Student: A tryptophan, with its broad aromatic ring, stands out on a mostly helical patch of our target, a ParB-like nuclease domain protein from Caudoviricetes. The starting design is an 85-residue minibinder.

Target: MNSMRLDELMSQYRPGSRTDWWLWSDEFQDLWSRQPDYMAKLLADINANGIHDPICLGTDGRIWDGHHRIAIATALGFQRVPVE

Starting binder: DEEEEEEEEIRKALTEKRKVLVKVAEIVLKKSSGESVSSSEVSSPFKALKKFKDYFKEEAEKSSSLSVYLKIIIAFLEVVIESLQ

In silico complex, binder last:
């Protein structure tokens, strides 16, 4: 399973299915605002167990899957995340 | 020796920040379940997150190898802090 530095991932990829102006900070705020229960549960789970499902990097320079995991990894201070 | 001590302090701060965010997650879950959350219960993790933000800001200025990573953490802490207000 490949991994990538979280800071490199966020500098090289944009959130998927958003306008080109949508920042990672906008994405994180949106996720926490719309799904606070889910984010809190995921944070507790990842804090205890780590991230097992890799982030899906798109060939179009966007993230195709894993936005919640990226947000939680940032919150918990992870340096690297698994990617595919 | 001084470099080793600084790295240990950063690791401690990251560990303590993580503990505070777990408490924030508990507060969020409590609110969503309909339970009341006292202002004193929110105040302590709120203050701690602000202190971590300031600390990591200083450390990002000191280390080029960590500065981008810490700046991303700082941005995320700002979002979480705003969500507690």
């Amino acid at each position: 399973m490949n991994s990538m530095r979280l800071d490199e991932l966020m500098s090289q990829y944009r959130p998927g299915s958003r306008t080109d102006w949508w920042l990672w900070s906008d994405e994180f705020q949106d996720l926490w605002s719309r799904q606070p229960d889910y984010m809190a549960k995921l944070l507790a789970d990842i804090n205890a167990n780590g991230i097992h499902d890799p982030i899906c990097l798109g060939t179009d320079g966007r993230i195709w899957d894993g936005h919640h995991r990226i947000a939680i990894a940032t919150a918990l201070g992870f340096q690297r995340v698994p990617v595919e | 020796d001084e470099e080793e001590e600084e790295e240990e302090e950063i690791r401690k701060a990251l560990t303590e920040k993580r503990k505070v965010l777990v408490k924030v997650a508990e507060i969020v879950l409590k609110k969503s379940s309909g339970e009341s959350v006292s202002s004193s219960e929110v105040s302590s993790p709120f203050k701690a997150l602000k202190k971590f933000k300031d600390y990591f800001k200083e450390e990002a200025e000191k280390s080029s190898s960590l500065s981008v990573y810490l700046k991303i953490i700082i941005a995320f802490l700002e979002v979480v802090i705003e969500s507690l207000q």

Tutor: Every structure and change in binding we discuss is computed by a model, and none is measured.

Student: The starting design has no reliable pose, so I can't name its contacts. Is binding better with glutamine in place of Arg18 and lysine in place of Ser32 on the binder's helix 1, plus histidine in place of Tyr69 on its helix 3?

Tutor: No, it's predicted to be worse. This variant can't be placed with confidence either, so contacts offer no explanation. The starting design remains the baseline, which each variant builds on and is compared with until a better one replaces it.

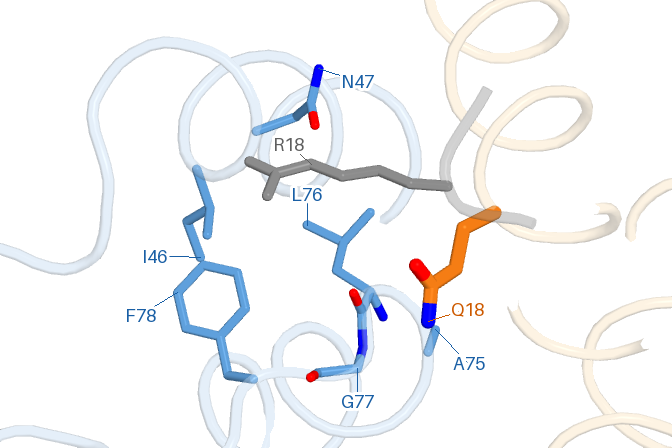
Glutamine (orange) in place of binder Arg18 (gray), with target residues in blue, including Asn47, Leu76 and Phe78. The close-ups each come from a single predicted structure, whose polar contacts are dashed; a bond that most other predictions lack is treated as absent in the text.

Student: Does binding improve or worsen with glutamate in place of Ser67, alanine in place of Val68 and glutamine in place of Ala75, all on the binder's helix 3?

Tutor: It improves in the prediction, and this becomes the baseline. A credible pose appears, with Gln75 against target Ser25, while Glu67 and Ala68 make no lasting contact. The longer, polar glutamine may reach where alanine can't, but the three mutations share the credit.

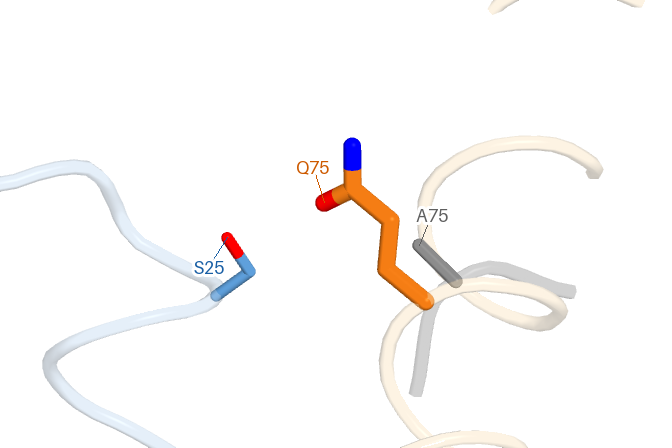
Glutamine in place of binder Ala75, with target Ser25.

Student: On helix 1, Arg18 hydrogen-bonds to target Asn47 and rests on target Leu76. Val22 also meets that asparagine, and Leu29 lies against target Ala40 and Lys41. What do lysine in place of Arg18 and isoleucine in place of both Val22 and Leu29 do to binding?

Tutor: They weaken predicted binding, and the pose becomes uncertain. Even conservative mutations alter reach and shape, though I can't tell which matters here.

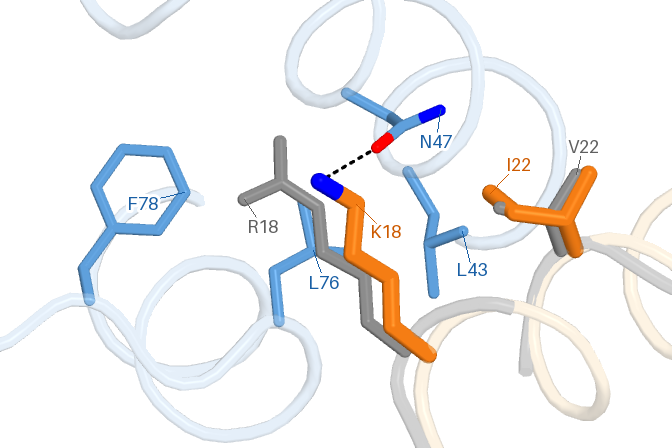
Lysine in place of binder Arg18 and isoleucine in place of Val22, with target Leu43, Asn47 and Leu76.

Student: Binder Ser32 only grazes target Asp37. How is recognition affected by asparagine in place of Ser32, tyrosine in place of Arg18 and aspartate in place of Leu29?

Tutor: Recognition is expected to suffer, and no dependable pose emerges. Aspartate is probably a poor substitute for leucine's nonpolar packing, and losing the arginine may contribute.

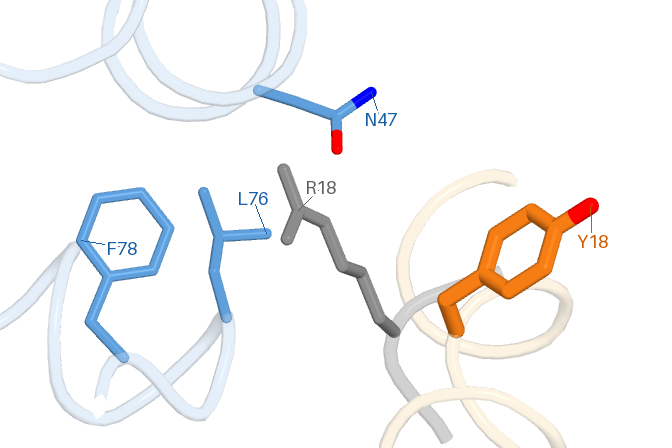
Tyrosine in place of binder Arg18, overlaid on the baseline's pose, with target Asn47, Leu76 and Phe78.

Student: Binder Ala25 sits against target Ala40, and Gln75 against target Ser25. How does the bound state respond to glutamate in place of Ala25, valine in place of Leu29 and methionine in place of Gln75?

Tutor: It's greatly destabilised in the model, with no trustworthy placement. Glutamate may force a charge into a tight space, while valine shortens a contact and methionine gives up a polar amide.

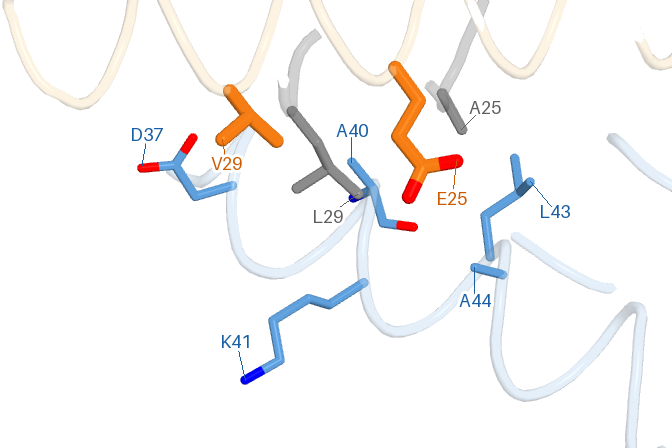
Valine in place of binder Leu29 and glutamate in place of Ala25, with target Ala40, Lys41 and Leu43.

Student: Phe76 on helix 3 touches target Trp32, Thr74 and Ala75, while Asp1, at the binder's tip, has no steady partner. What should I expect from leucine in place of Phe76, serine in place of Asp1 and isoleucine in place of Leu29?

Tutor: Probably improved binding, by the prediction, so all three enter the baseline. Binder Leu76 meets target Phe28, Trp32 and Ala75, Ile29 keeps the old leucine's partners, and Ser1 stays free. Arg18 trades its hydrogen bonding with target Asn47 for the backbone of target Leu76, and Tyr69 loses its bond to target Gly77. Leucine may fit beside the aromatic rings better, but its effect isn't isolated.

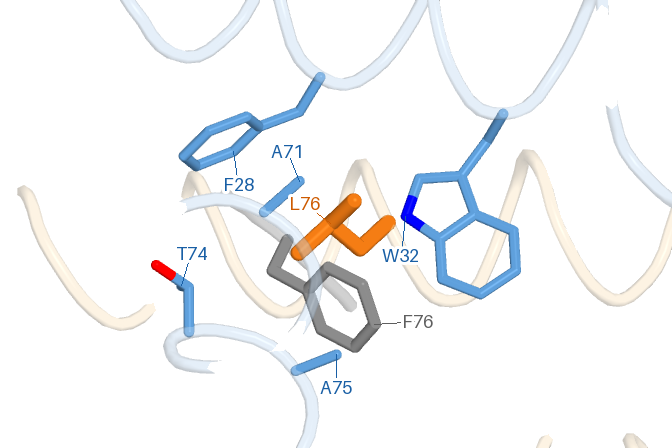
Leucine in place of binder Phe76, with target Phe28, Trp32, Thr74 and Ala75.

Student: Ser83, near the end of helix 3, just brushes target Pro36. Is binding better with threonine in place of Ser83, or not?

Tutor: It isn't; computed binding is worse. Thr83 holds no steady contact. Its branched side chain may suit the helix less well, since so faint a lost contact explains little.

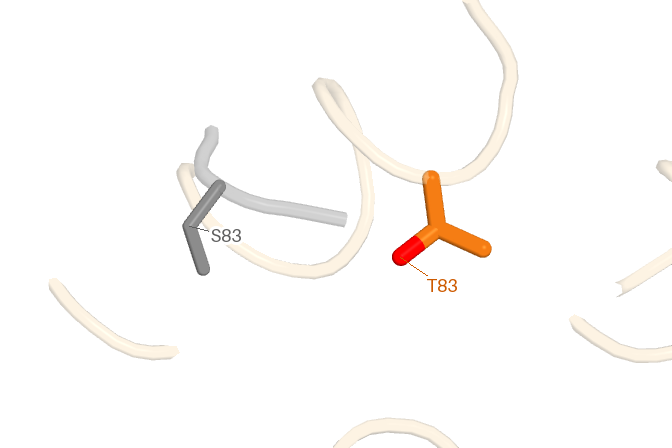
Threonine in place of binder Ser83, with the old binder overlaid on the new pose and no target residue near enough to draw.

Student: Leu21 on helix 1 leans on target Ala75. Do phenylalanine in place of Leu21, arginine in place of Ala25 and alanine in place of Ser32, which now skims target Asp37 and Lys41, improve or worsen binding?

Tutor: They worsen predicted binding sharply, leaving the pose unresolved. I suspect the larger side chains at 21 and 25 crowd the helix away from the target.

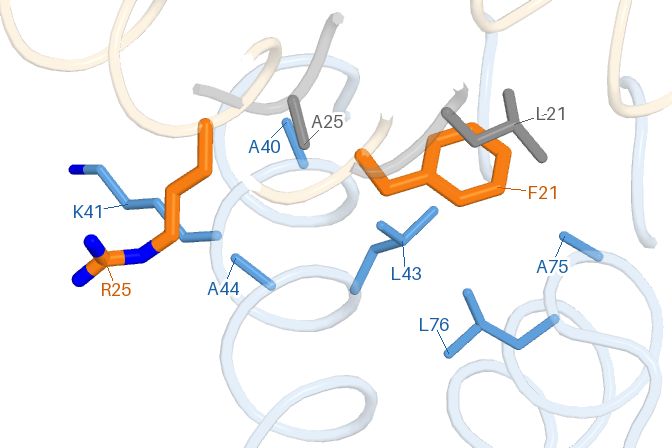
Phenylalanine in place of binder Leu21 and arginine in place of Ala25, with target Ala40, Leu43 and Ala75.

Student: Arg18 bonds to the target's backbone, and binder Leu76 lies by target Phe28, Trp32 and Ala75. What do lysine in place of Arg18 and isoleucine in place of Leu76 do?

Tutor: They greatly strengthen modelled binding, giving a new baseline. Lys18 still touches target Leu76, without the hydrogen bond. Ile76 keeps target Phe28 and Ala75 and exchanges Trp32 for Thr74. Isoleucine's shape may fit this largely nonpolar patch better, although either mutation could be responsible.

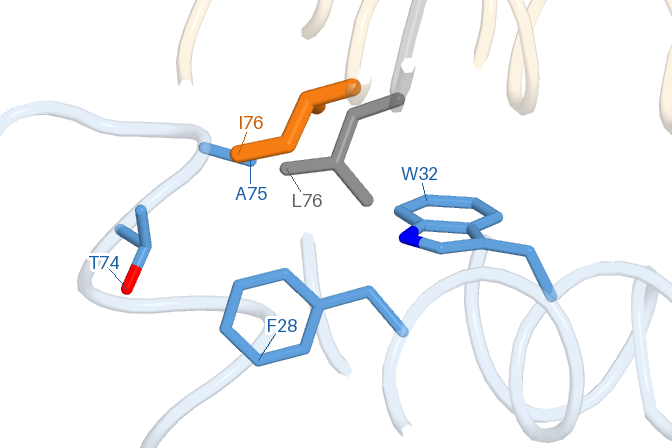
Isoleucine in place of binder Leu76, with target Phe28, Trp32, Thr74 and Ala75.

Student: Binder Val28 contacts target Asp37 and Ala40, Leu21 meets target Ala75, and Tyr69 hardly reaches target Gly77. How does recognition fare with isoleucine in place of both Leu21 and Val28, and histidine in place of Tyr69?

Tutor: It suffers badly in the prediction. Ile21 shifts to target Leu43, Ile28 retains only target Ala40, and His69 has no stable partner. Ser32 settles against target Asp37, but binder Val80 and Leu84 lose target Trp32 and Pro36 respectively. Reshaping helix 1 may tip helix 3 away.

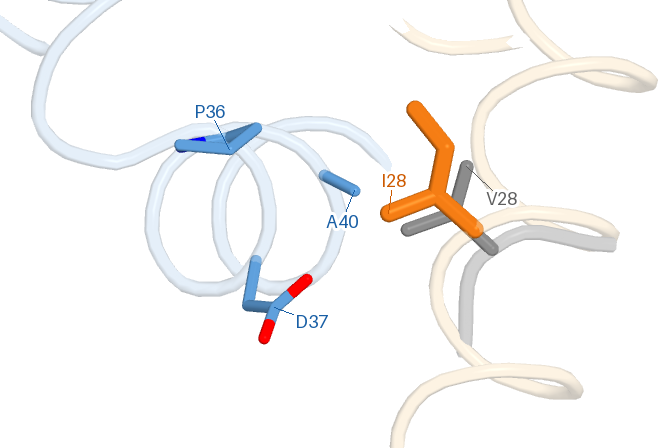
Isoleucine in place of binder Val28, with target Pro36, Asp37 and Ala40.

Student: In the baseline, Val22 touches target Asn47, Ile76 the patch around target Phe28, and Leu84 target Pro36. How would you characterise the bound state with isoleucine in place of Val22, tyrosine in place of Ile76 and histidine in place of Leu84?

Tutor: As strongly destabilised in the model, without a convincing pose. Tyrosine may be too large or polar for that patch, but the other mutations could hurt too.

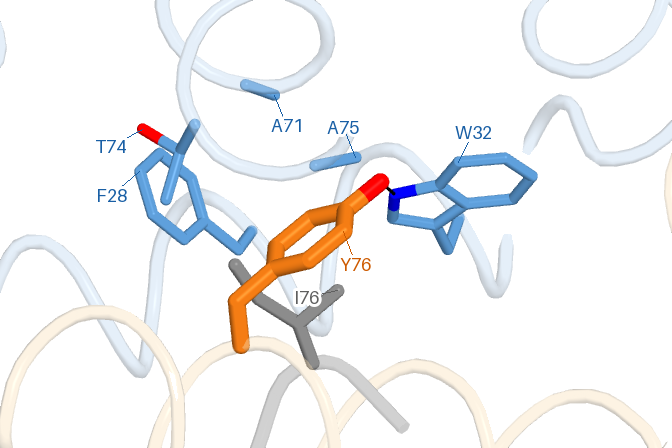
Tyrosine in place of binder Ile76, with target Phe28, Trp32, Thr74 and Ala75.

Student: What is the expected outcome of tryptophan in place of Ala25 alone, where the binder meets target Ala40?

Tutor: Much diminished binding is expected, and the binder has no clear placement. The helices probably approach too closely for a large side chain, which also fits the glutamate and arginine variants here.

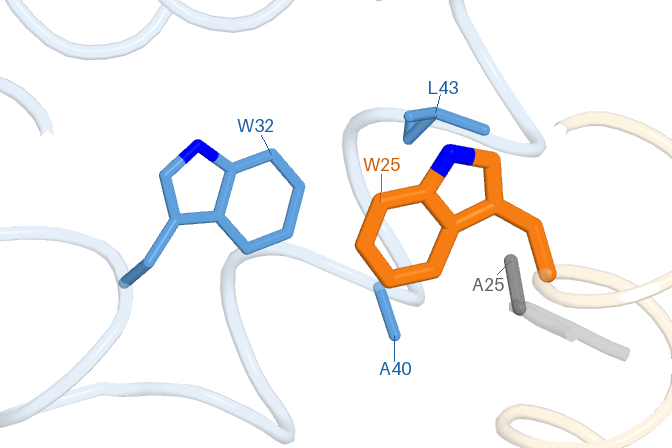
Tryptophan in place of binder Ala25, with target Trp32, Ala40 and Leu43.

Student: Val28 and, faintly, Ser32 touch target Asp37, while Leu84 covers target Pro36. Is binding better with glutamate in place of Val28, arginine in place of Ser32 and asparagine in place of Leu84?

Tutor: No, it's predicted to be far worse, and the pose is uncertain. Glutamate may repel the target's aspartate, and asparagine offers little nonpolar surface to a proline ring.

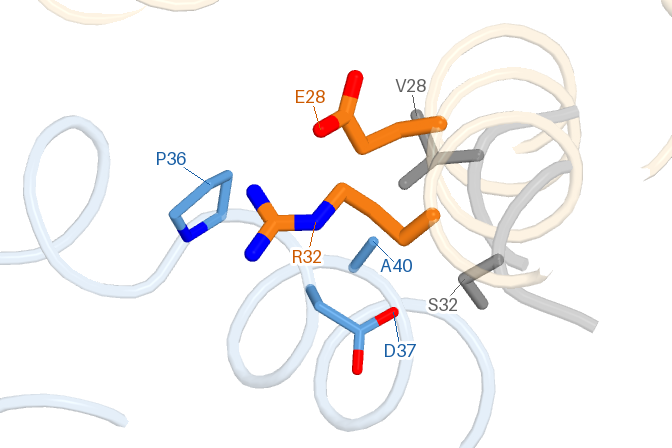
Glutamate in place of binder Val28 and arginine in place of Ser32, with target Pro36, Asp37 and Ala40.

Student: Does alanine in place of Leu21, which rests on target Ala75, improve or worsen binding by itself?

Tutor: It worsens computed binding greatly, and no reliable pose remains. Alanine is probably too short to fill the space leucine occupies.

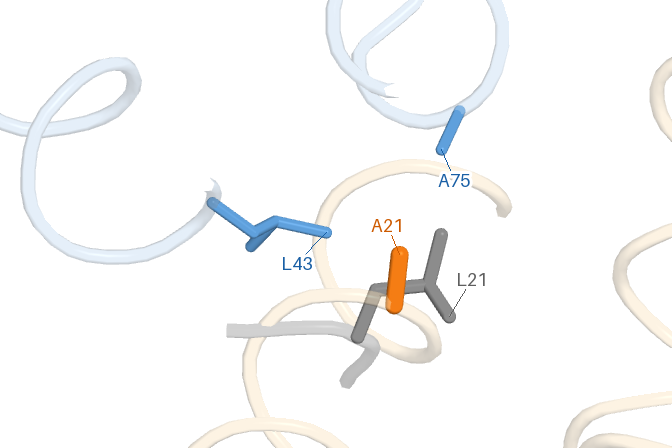
Alanine in place of binder Leu21, with target Leu43 and Ala75.

Student: Ile29 lies on target Ala40 and Lys41, Ile76 on target Phe28, Thr74 and Ala75, and Leu84 on target Pro36. What do glutamate in place of Ile29, glutamine in place of Ile76 and valine in place of Leu84 do?

Tutor: They weaken predicted binding severely. Glu29 keeps only target Lys41, Val84 moves to target Trp32, and Gln75 loses its hydrogen bond to the backbone of target Ser25. Gln76 keeps isoleucine's partners and bonds to the backbone of target Ala71, Lys18 bonds to target Asn47, and Ile72 reaches target Met10. The new hydrogen bonds may not repay the cost of taking polar groups out of water.

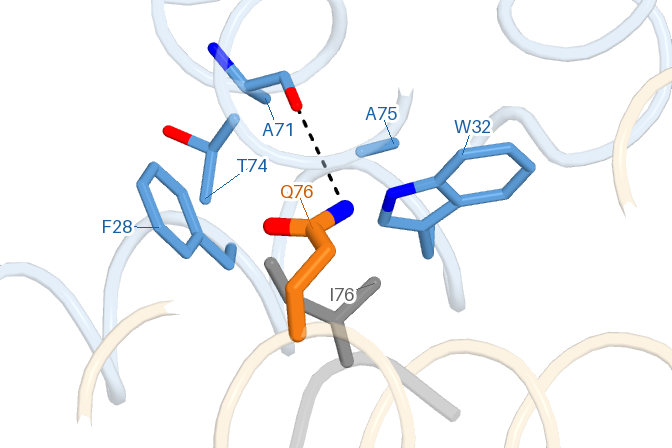
Glutamine in place of binder Ile76, with target Phe28, Ala71, Thr74 and Ala75.

Student: Lys18 touches target Leu76, Gln75 bonds to target Ser25, and Leu84 meets target Pro36. What happens to recognition with tyrosine in place of both Lys18 and Leu84, and serine in place of Gln75?

Tutor: It suffers heavily in the model, which finds no secure pose. Serine is probably too short for glutamine's hydrogen bond, and the tyrosines may crowd their neighbours.

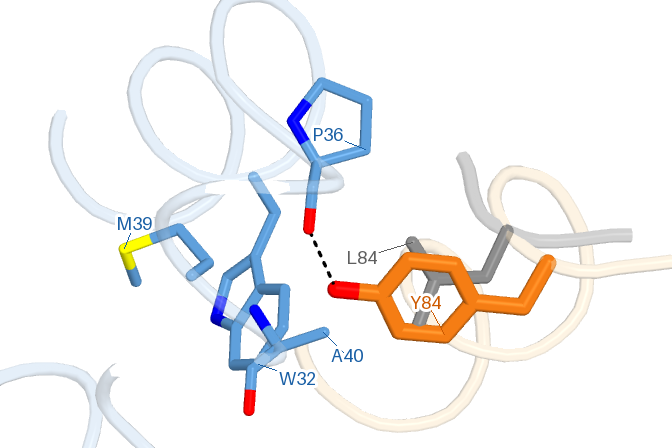
Tyrosine in place of binder Leu84, with target Trp32, Pro36, Met39 and Ala40.

Student: Ile72 on helix 3 makes only glancing contact with target Thr74. How does threonine in place of Ile72 affect the bound state?

Tutor: It's predicted to be stabilised, and this becomes the baseline. Thr72 touches the same residue just as lightly, so contacts don't explain the gain. A smaller, polar side chain may suit the interface's rim.

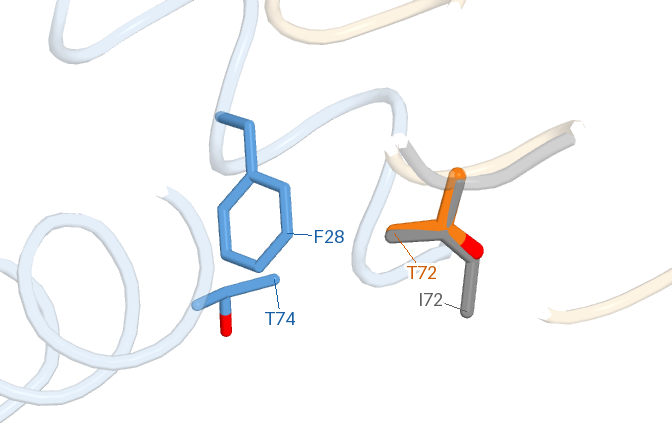
Threonine in place of binder Ile72, with target Phe28 and Thr74.

Student: Lys17 on helix 1 hydrogen-bonds to the backbone of target Ala75. What is expected of leucine in place of Lys17?

Tutor: Probably much weaker binding, with no well-defined pose in the prediction. Leucine's side chain can't donate a hydrogen bond, which suggests that lysine's amino group helps anchor the helix.

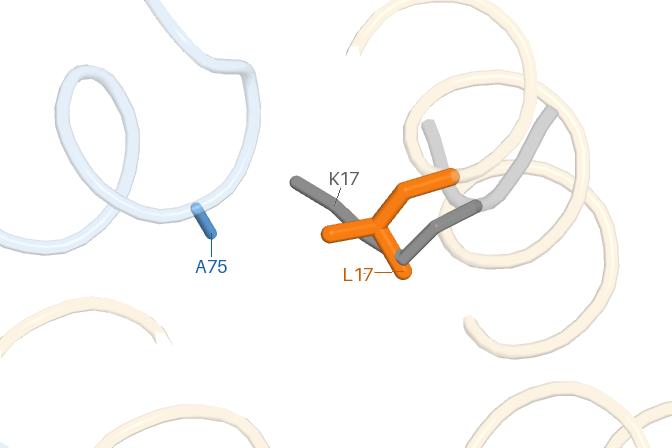
Leucine in place of binder Lys17, with target Ala75.

Student: Leu21 and Val22 sit against target Ala75 and Asn47 respectively. Is binding better with alanine in place of Leu21 and isoleucine in place of Val22?

Tutor: No, modelled binding is far worse, and the placement is unreliable. Alanine at 21 is already damaging alone, so the isoleucine can't be blamed separately, though it brings no rescue.

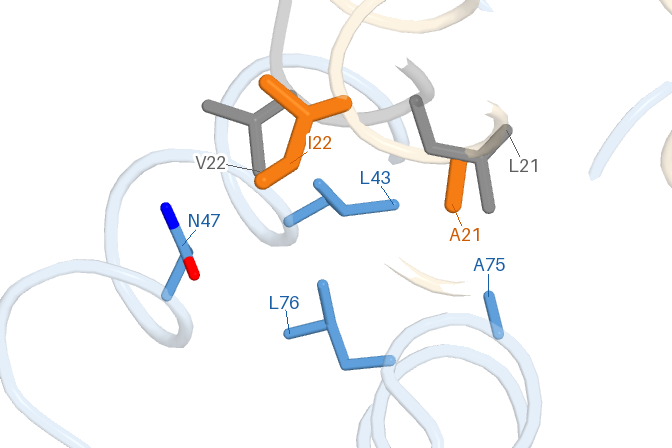
Isoleucine in place of binder Val22 and alanine in place of Leu21, with target Leu43, Asn47, Ala75 and Leu76.

Student: Which design comes out best overall?

Tutor: The baseline with Thr72, which also carries Ser1, Lys18, Ile29, Glu67, Ala68, Gln75 and Ile76. It's predicted to bind far better than the starting design, through a confidently modelled interface.

Its sequence: SEEEEEEEEIRKALTEKKKVLVKVAEIVIKKSSGESVSSSEVSSPFKALKKFKDYFKEEAEKSSSLEAYLKTIIQILEVVIESLQ

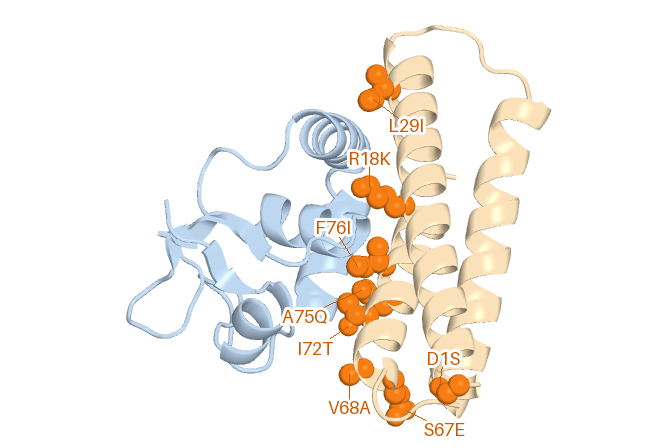
The whole final complex, with the target pale blue, the binder pale orange and side chains that differ from the start as orange spheres.

Student: So what does this target want from a binder?

Tutor: The predictions favor two helices presenting small and medium nonpolar side chains, with polar anchors to the target's backbone. On helix 1, that means Leu21 against target Ala75, Val22 against target Asn47, a small Ala25 by target Ala40 and Leu43, and Val28 and Ile29 across target Asp37, Ala40 and Lys41.

On helix 3, they favor Ile76 against target Phe28, Thr74 and Ala75, with threonine at 72 on the rim. Binder Val79, Val80, Ser83 and Leu84 gather around target Trp32, though no variant tests those valines. The anchors are Lys17 and Gln75, whose long side chains hydrogen-bond to target Ala75 and Ser25 respectively.

Single mutations argue against bulk at binder position 25, trimming Leu21, making position 17 nonpolar and putting threonine at 83. Combined mutations suggest, less certainly, avoiding acids at 28 and 29, isoleucine at 22, and aromatic or polar side chains at 76 and 84.